Substitutions in a minibinder against self-protective colicin-like immunity protein

The target is the self-protective colicin-like immunity protein.

Target sequence: MSEKFSSLNEAIMNLVEKIRLADDLNKEDIDDLYLQLEKFCDLYEGEEVVPKETAYGFFVLHDNLEGALKHTSGSDLKLISNVNSKVNEYIERIF

Starting binder sequence: SSSGERVAVPLSAARLFESEARYLAGTDIEVGAEAFADVEVDPDDEDDVSALAERMVRYFSERVGPLPYFDFEILKRLGRRLIVRAGRAERAQ

A model of the two together, with the target as the first chain:
């Protein structure tokens, strides 16, 4: 039985895992995150409620991206900043 | 070196796991990193690694209470990655 939004949860965890371990972020993980966020927004844009588990996942994702911005420099900073801005845009569409 | 050799998890990897677990749970409760130091694992055996990582997360959860889904799963992922990285580093010695 597939879990509702398990693909979004996986995308969030893949990115957070690499942030926590200071591994390089790769395009495939980022593109998958954007795809899953877009699908979620298509379903929940304009809805009054969202699943609590996913809302917690957004908080975790946001917190880790903000932390990474404070501890990253050079070309990685541009990548993380772009991801953070895109994620904030999705969060604003949902909430 | 050949796949199948078991290596001991170094204390430094166990302490890093403990640090991440305490951060995510928002607690200063010590997880007991020493309980997992010197536990042997084959870092190339996904089942072996996953079992140890889950054991570490369950050990922590038993002391601080049930973890939210994302915390449990993130800690399992971190544990697996730490075990693999530390185990491969030990084997390459």
């Amino acid at each position: 039985m597939s879990e509702k939004f398990s693909s979004l949860n996986e995308a969030i965890m893949n990115l957070v895992e690499k942030i926590r371990l200071a591994d390089d972020l790769n395009k495939e993980d980022i593109d998958d995150l954007y795809l899953q966020l877009e699908k979620f927004c298509d379903l929940y844009e304009g809805e009054e409620v969202v699943p609590k588990e996913t809302a917690y996942g957004f908080f975790v994702l946001h917190d880790n991206l903000e932390g990474a911005l404070k501890h990253t420099s050079g070309s990685d900073l541009k990548l993380i900043s772009n991801v953070n801005s895109k994620v904030n845009e999705y969060i604003e569409r949902i909430f | 070196s050949s796949s199948g050799e078991r290596v001991a998890v170094p204390l430094s990897a166990a302490r890093l796991f403990e640090s991440e677990a305490r951060y995510l749970a928002g607690t200063d409760i010590e997880v007991g990193a020493e309980a997992f130091a010197d536990v042997e694992v084959d870092p190339d055996d996904e089942d072996d690694v996953s079992a140890l990582a889950e054991r570490m997360v369950r050990y922590f959860s038993e002391r601080v209470g049930p973890l939210p889904y994302f915390d449990f799963e993130i800690l399992k992922r971190l544990g697996r990655r730490l075990i693999v990285r530390a185990g491969r580093a030990e084997r390459a010695q």

Everything said here about structures and binding comes from computational prediction rather than measurement.

1. Phe70Tyr leaves predicted binding essentially unchanged. Phe70, in the binder's third helix, nestles among target Asn9, Ile12, Met13, Glu53, Tyr56 and Gly57. Tyrosine keeps these contacts and adds a hydrogen bond to Asn9, to no evident benefit. The starting design remains the parent sequence.

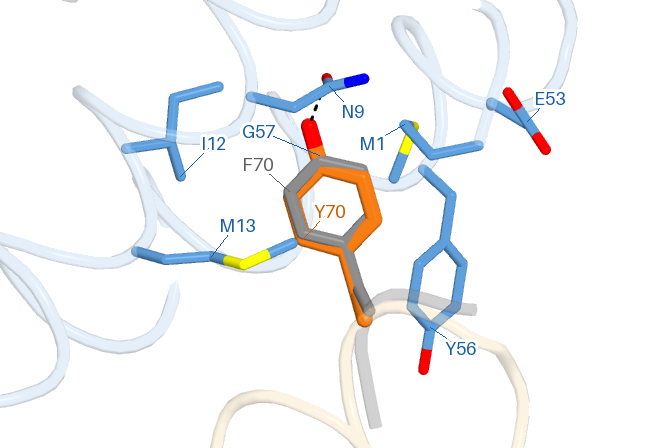
Phe70Tyr, with the old side chain gray, the new one orange and target residues blue, including Asn9, Met13 and Tyr56. Dashes in these pictures mark polar contacts in a single prediction; the discussion ignores those that don't recur across predictions.

2. Leu78Lys reduces predicted binding. Leucine, in helix 3, lies against target Glu17, Arg20 and Leu21, whereas the lysine variant cannot be placed reliably on the target. A positive charge may be poorly suited to lying beside Arg20 and the nonpolar Leu21.

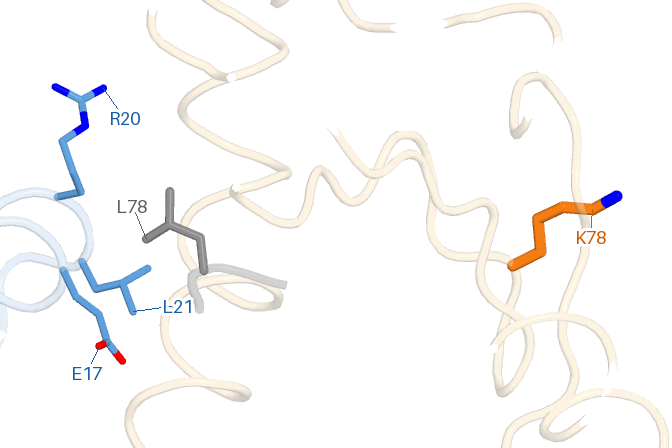
Leu78Lys, overlaid on the parent's pose, with target Glu17, Arg20 and Leu21.

3. With Asp71Leu, computed binding goes up. The helix 3 aspartate hydrogen-bonds to and rests against target Tyr56, which leucine only grazes. Elsewhere, binder Leu24, Phe70 and Ile74 gain contacts with target Arg20, Val60 and Met13 respectively, while binder Tyr69 and Phe70 ease away from target Glu53. The benefit may come from this resettling. The variant becomes the parent sequence.

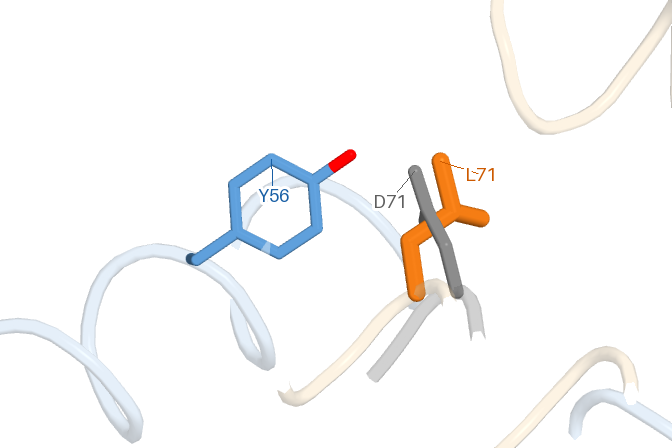
Asp71Leu beside target Tyr56.

4. Tyr69Gln/Leu82Pro is inferior by the score. In the parent, these helix 3 residues brush target Glu53 and lean on target Leu21 respectively; the variant has no dependable binding geometry. Proline this far into a helix probably distorts it, though the two effects cannot be separated.

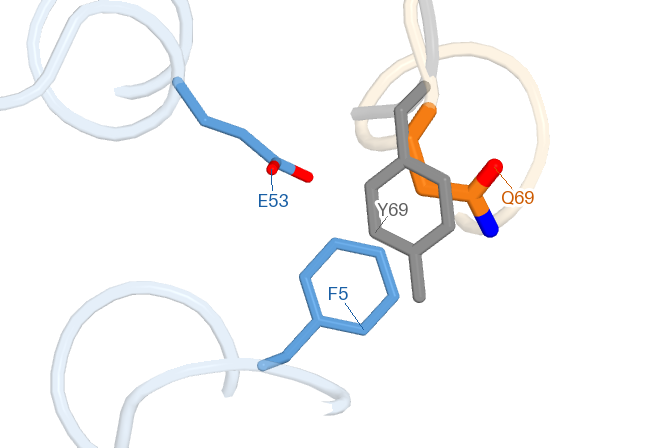
Tyr69Gln near target Phe5 and Glu53.

5. Glu20Asp/Leu71Phe sharply reduces predicted binding. Binder Glu20, in helix 1, forms a salt bridge with target Arg20, and Leu71 skims target Tyr56. The variant's placement is uncertain. Aspartate may be too short for the bridge, or phenylalanine too bulky for its site.

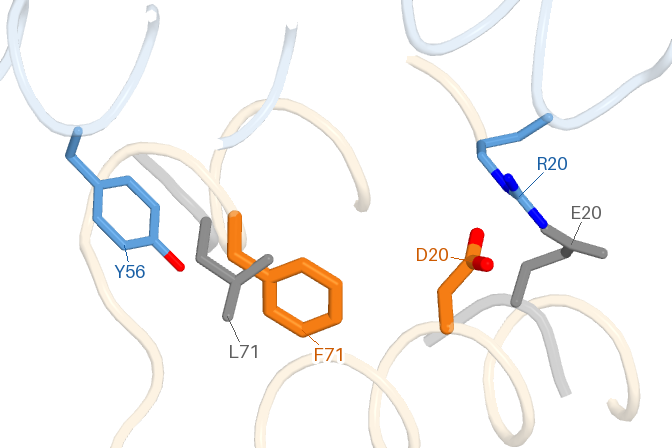
Glu20Asp/Leu71Phe, overlaid on the parent's pose, with target Arg20 and Tyr56.

6. Tyr69Pro/Ile74Leu greatly improves predicted binding. Position 69 trades a marginal contact with target Glu53 for packing against target Phe5, which binder Phe70 and Glu73 now also reach. Leu74 covers target Met13 and Val16, as isoleucine does. Proline often suits the start of a helix, its location here, and leucine may fit the nonpolar patch better, but neither can be credited alone. Both enter the parent sequence.

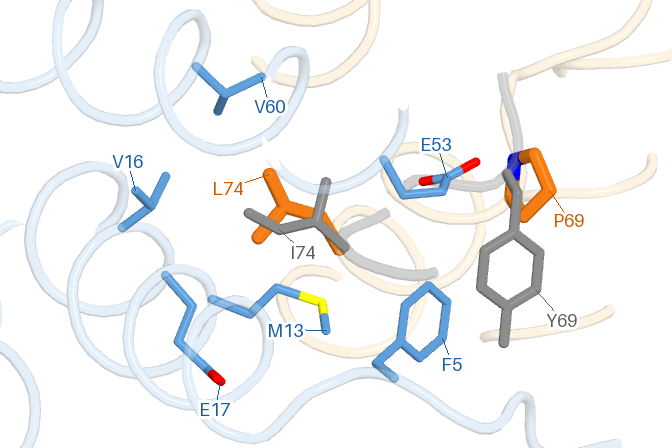
Tyr69Pro/Ile74Leu with target Phe5, Met13, Val16 and Glu53.

7. Leu71Lys/Arg81Leu sends computed binding down. Lys71 restores a hydrogen bond to target Tyr56. Further along helix 3, Leu81 touches target Glu17 and Leu21 but cannot reproduce arginine's salt bridges to target Glu17 and Asp23, and binder Arg77 loses its packing against Glu17. The missing charge pairs are a plausible cause, although lysine may contribute.

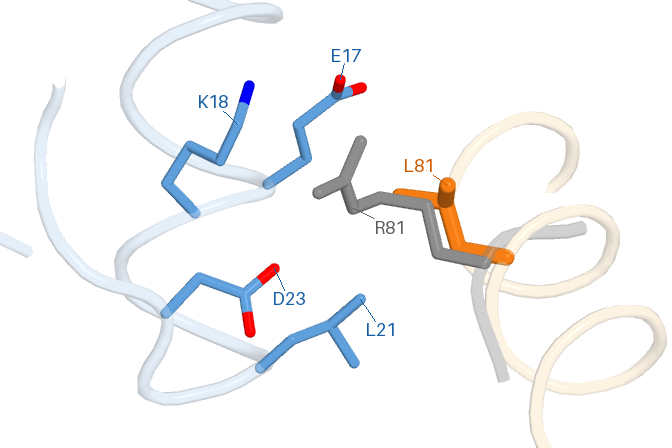
Arg81Leu with target Glu17, Lys18, Leu21 and Asp23.

8. Leu71Val/Leu74Gly is far inferior by the score, and no trustworthy arrangement of the complex emerges. Binder Leu71 has little contact to lose, whereas Leu74 sits on target Met13 and Val16. Glycine removes that side chain and tends to loosen helices, making it the likelier cause.

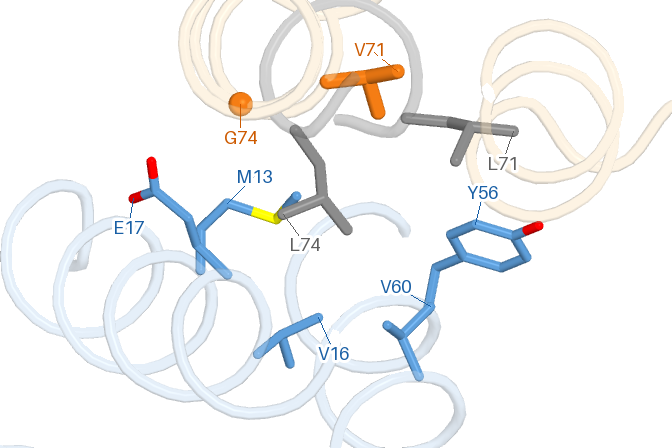
Leu71Val/Leu74Gly with target Met13, Val16, Tyr56 and Val60.

9. For Glu20Leu/Arg77Leu, computed binding goes down steeply. In the parent, Arg77 of helix 3 forms salt bridges with target Glu10 and Glu17, hydrogen-bonds to Asn14 and lies across Met13, while binder Glu20 pairs with target Arg20. Leucines can supply none of the polar interactions, which may explain why the variant finds no well-defined position.

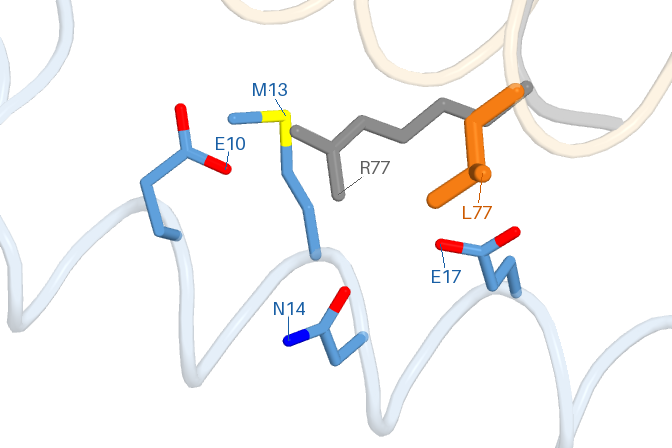
Arg77Leu, overlaid on the parent's pose, with target Glu10, Met13, Asn14 and Glu17.

10. Leu24Tyr reduces predicted binding. This helix 1 position keeps its contact with target Arg20 and gains a hydrogen bond to target Asn64, but binder Phe70 loses touch with target Phe5. The larger ring may shift the binder; an added hydrogen bond need not mean a better interface.

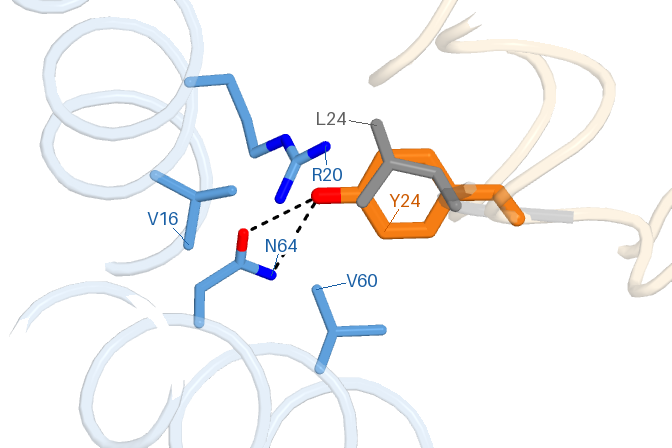
Leu24Tyr with target Val16, Arg20, Val60 and Asn64.

11. With Asp38Val/Pro66His, predicted binding is about unchanged. Binder position 38, in strand 2, and position 66, in a loop, make no consistent contact with the target before or after, which probably explains the indifference. Neither substitution is kept.

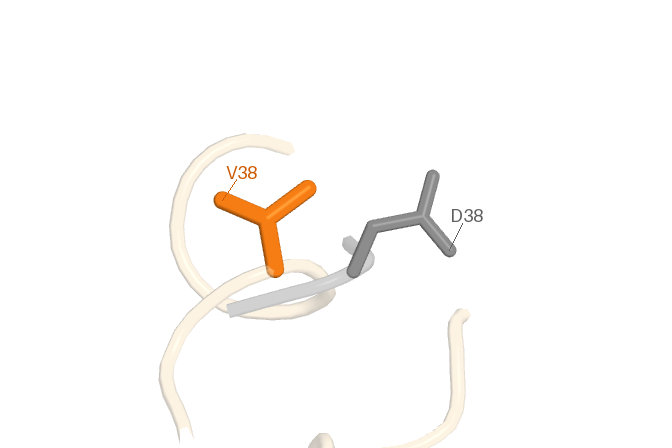
Asp38Val, with no target residue near enough to draw.

12. Arg77Phe is far inferior by the score. The ring lies against target Met13, Asn14 and Glu17, but the salt bridges to Glu10 and Glu17 and arginine's hydrogen bond to Asn14 disappear. Among other shifts, binder Pro69 leaves target Phe5, while binder Arg81 picks up a hydrogen bond to Asn14. This lone substitution suggests that packing cannot replace arginine's polar network.

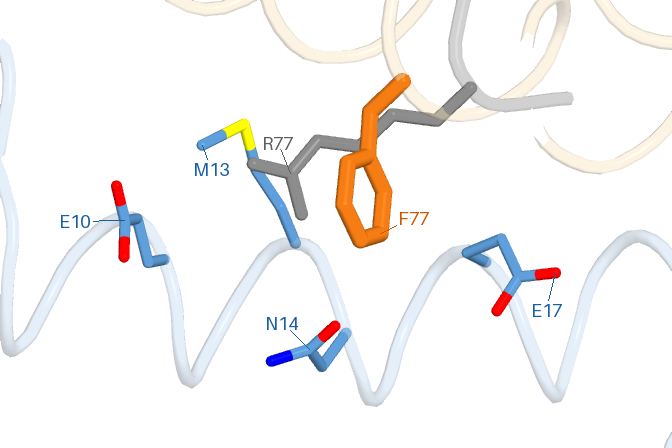
Arg77Phe with target Glu10, Met13, Asn14 and Glu17.

13. Glu73Met/Arg85Lys, both in helix 3, is roughly level by the score. Met73 retains target Met13 but not Phe5. Lys85 preserves the salt bridge to target Asp23 but drops a hydrogen bond to the backbone of target Leu21. New contacts from binder Pro68 to target Tyr56, and from the binder's Phe70 backbone to target Glu53, may compensate. The parent sequence stands.

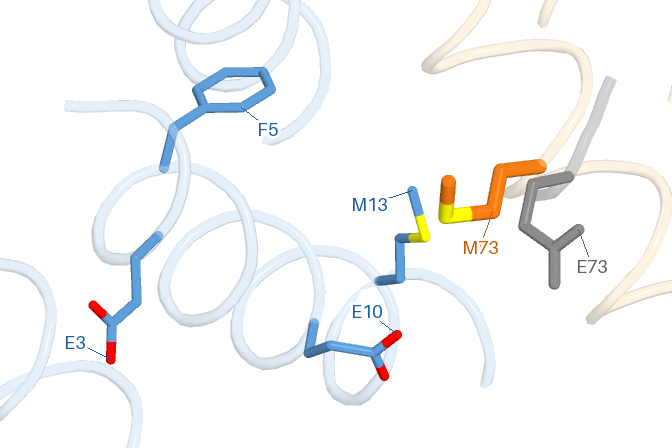
Glu73Met with target Glu3, Phe5, Glu10 and Met13.

14. Glu73Trp/Arg77Gln reduces predicted binding. Trp73 touches target Phe5 and Met13, as glutamate does. Gln77 hydrogen-bonds to target Asn14 and Glu17 but, being neutral, forms no salt bridges. Lost charge is a likely explanation, consistent with the leucine and phenylalanine variants at this position.

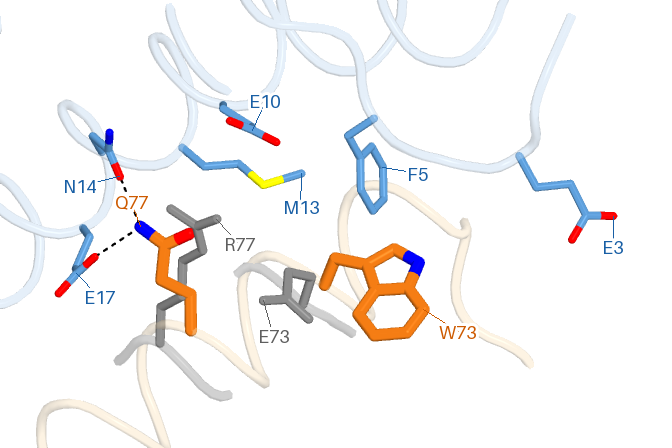
Glu73Trp/Arg77Gln with target Phe5, Glu10, Met13, Asn14 and Glu17.

15. Glu20Asn/Leu82Ile is superior by the score. Asn20 replaces the salt bridge to target Arg20 with a hydrogen bond, and Ile82 maintains leucine's contact with target Leu21. Binder Pro68 gains target Tyr56, while Phe70 loses target Phe5. These contacts do not clearly explain the gain, but they suggest that position 20 needs no charge, so a broken bridge alone is unlikely to explain variant 5. Both substitutions join the parent sequence.

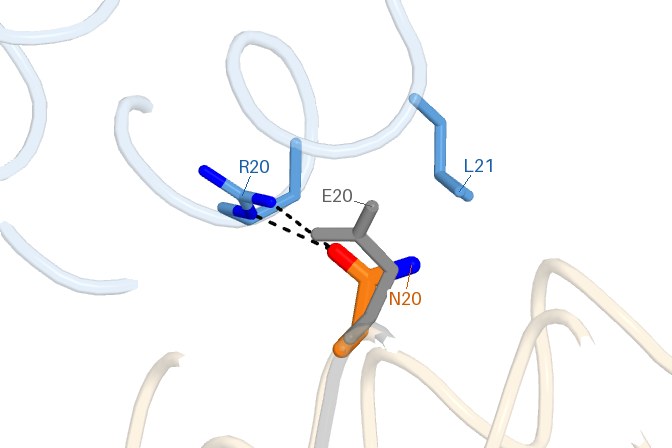
Glu20Asn with target Arg20 and Leu21.

16. With Glu54Ser/Leu74Gly, computed binding goes down markedly. Position 54, in helix 2, gives up only a faint contact with target Met1. Gly74 scarcely reaches target Phe5 and Met13, where leucine covers Met13 and Val16. Binder Phe70 and Arg77 gain contact with Phe5, but Arg77 loses its bridge to target Glu10, and binder Glu73 and Leu78 lose packing. As in variant 8, glycine is the probable cause, though it is never tested alone.

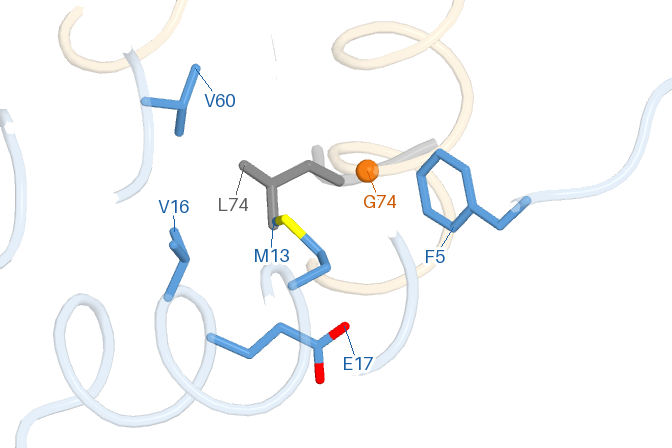
Leu74Gly with target Phe5, Met13, Val16, Glu17 and Val60.

The best design overall is variant 15, which carries Glu20Asn/Tyr69Pro/Asp71Leu/Ile74Leu/Leu82Ile. Its predicted binding is greatly improved over the starting sequence, and its interface is modelled with confidence.

Final binder sequence: SSSGERVAVPLSAARLFESNARYLAGTDIEVGAEAFADVEVDPDDEDDVSALAERMVRYFSERVGPLPPFLFELLKRLGRRIIVRAGRAERAQ

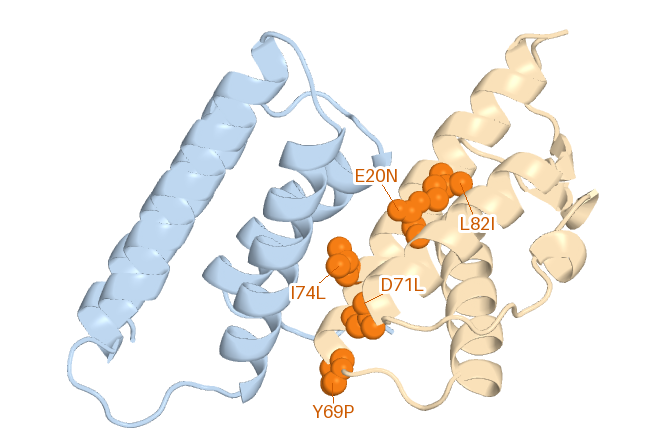
The whole final complex, with the target pale blue, the binder pale orange and side chains that differ from the start as orange spheres.

Against this target, the predictions favor a binder whose third helix combines nonpolar packing with well-placed positive charges. Position 70 takes an aromatic ring, phenylalanine or tyrosine, among target Ile12, Met13 and Tyr56. Leucine at 74 covers target Met13 and Val16, and aliphatic side chains at 78 and 82 meet target Leu21. Arginine at 77 engages target Glu10, Asn14 and Glu17, arginine at 81 spans target Glu17 and Asp23, and either arginine or lysine appears to serve at 85.

Around this core, the predictions favor leucine over aspartate at binder position 71 and over tyrosine at 24. Proline at 69, against target Phe5, and asparagine at 20, bonded to target Arg20, are also favored, though each is supported only as half of a pair. The changes to avoid are loss of arginine at 77 and lysine at 78, along with, on the evidence of paired substitutions, glycine at 74, leucine at 81, proline at 82 and the combination of aspartate at 20 with phenylalanine at 71.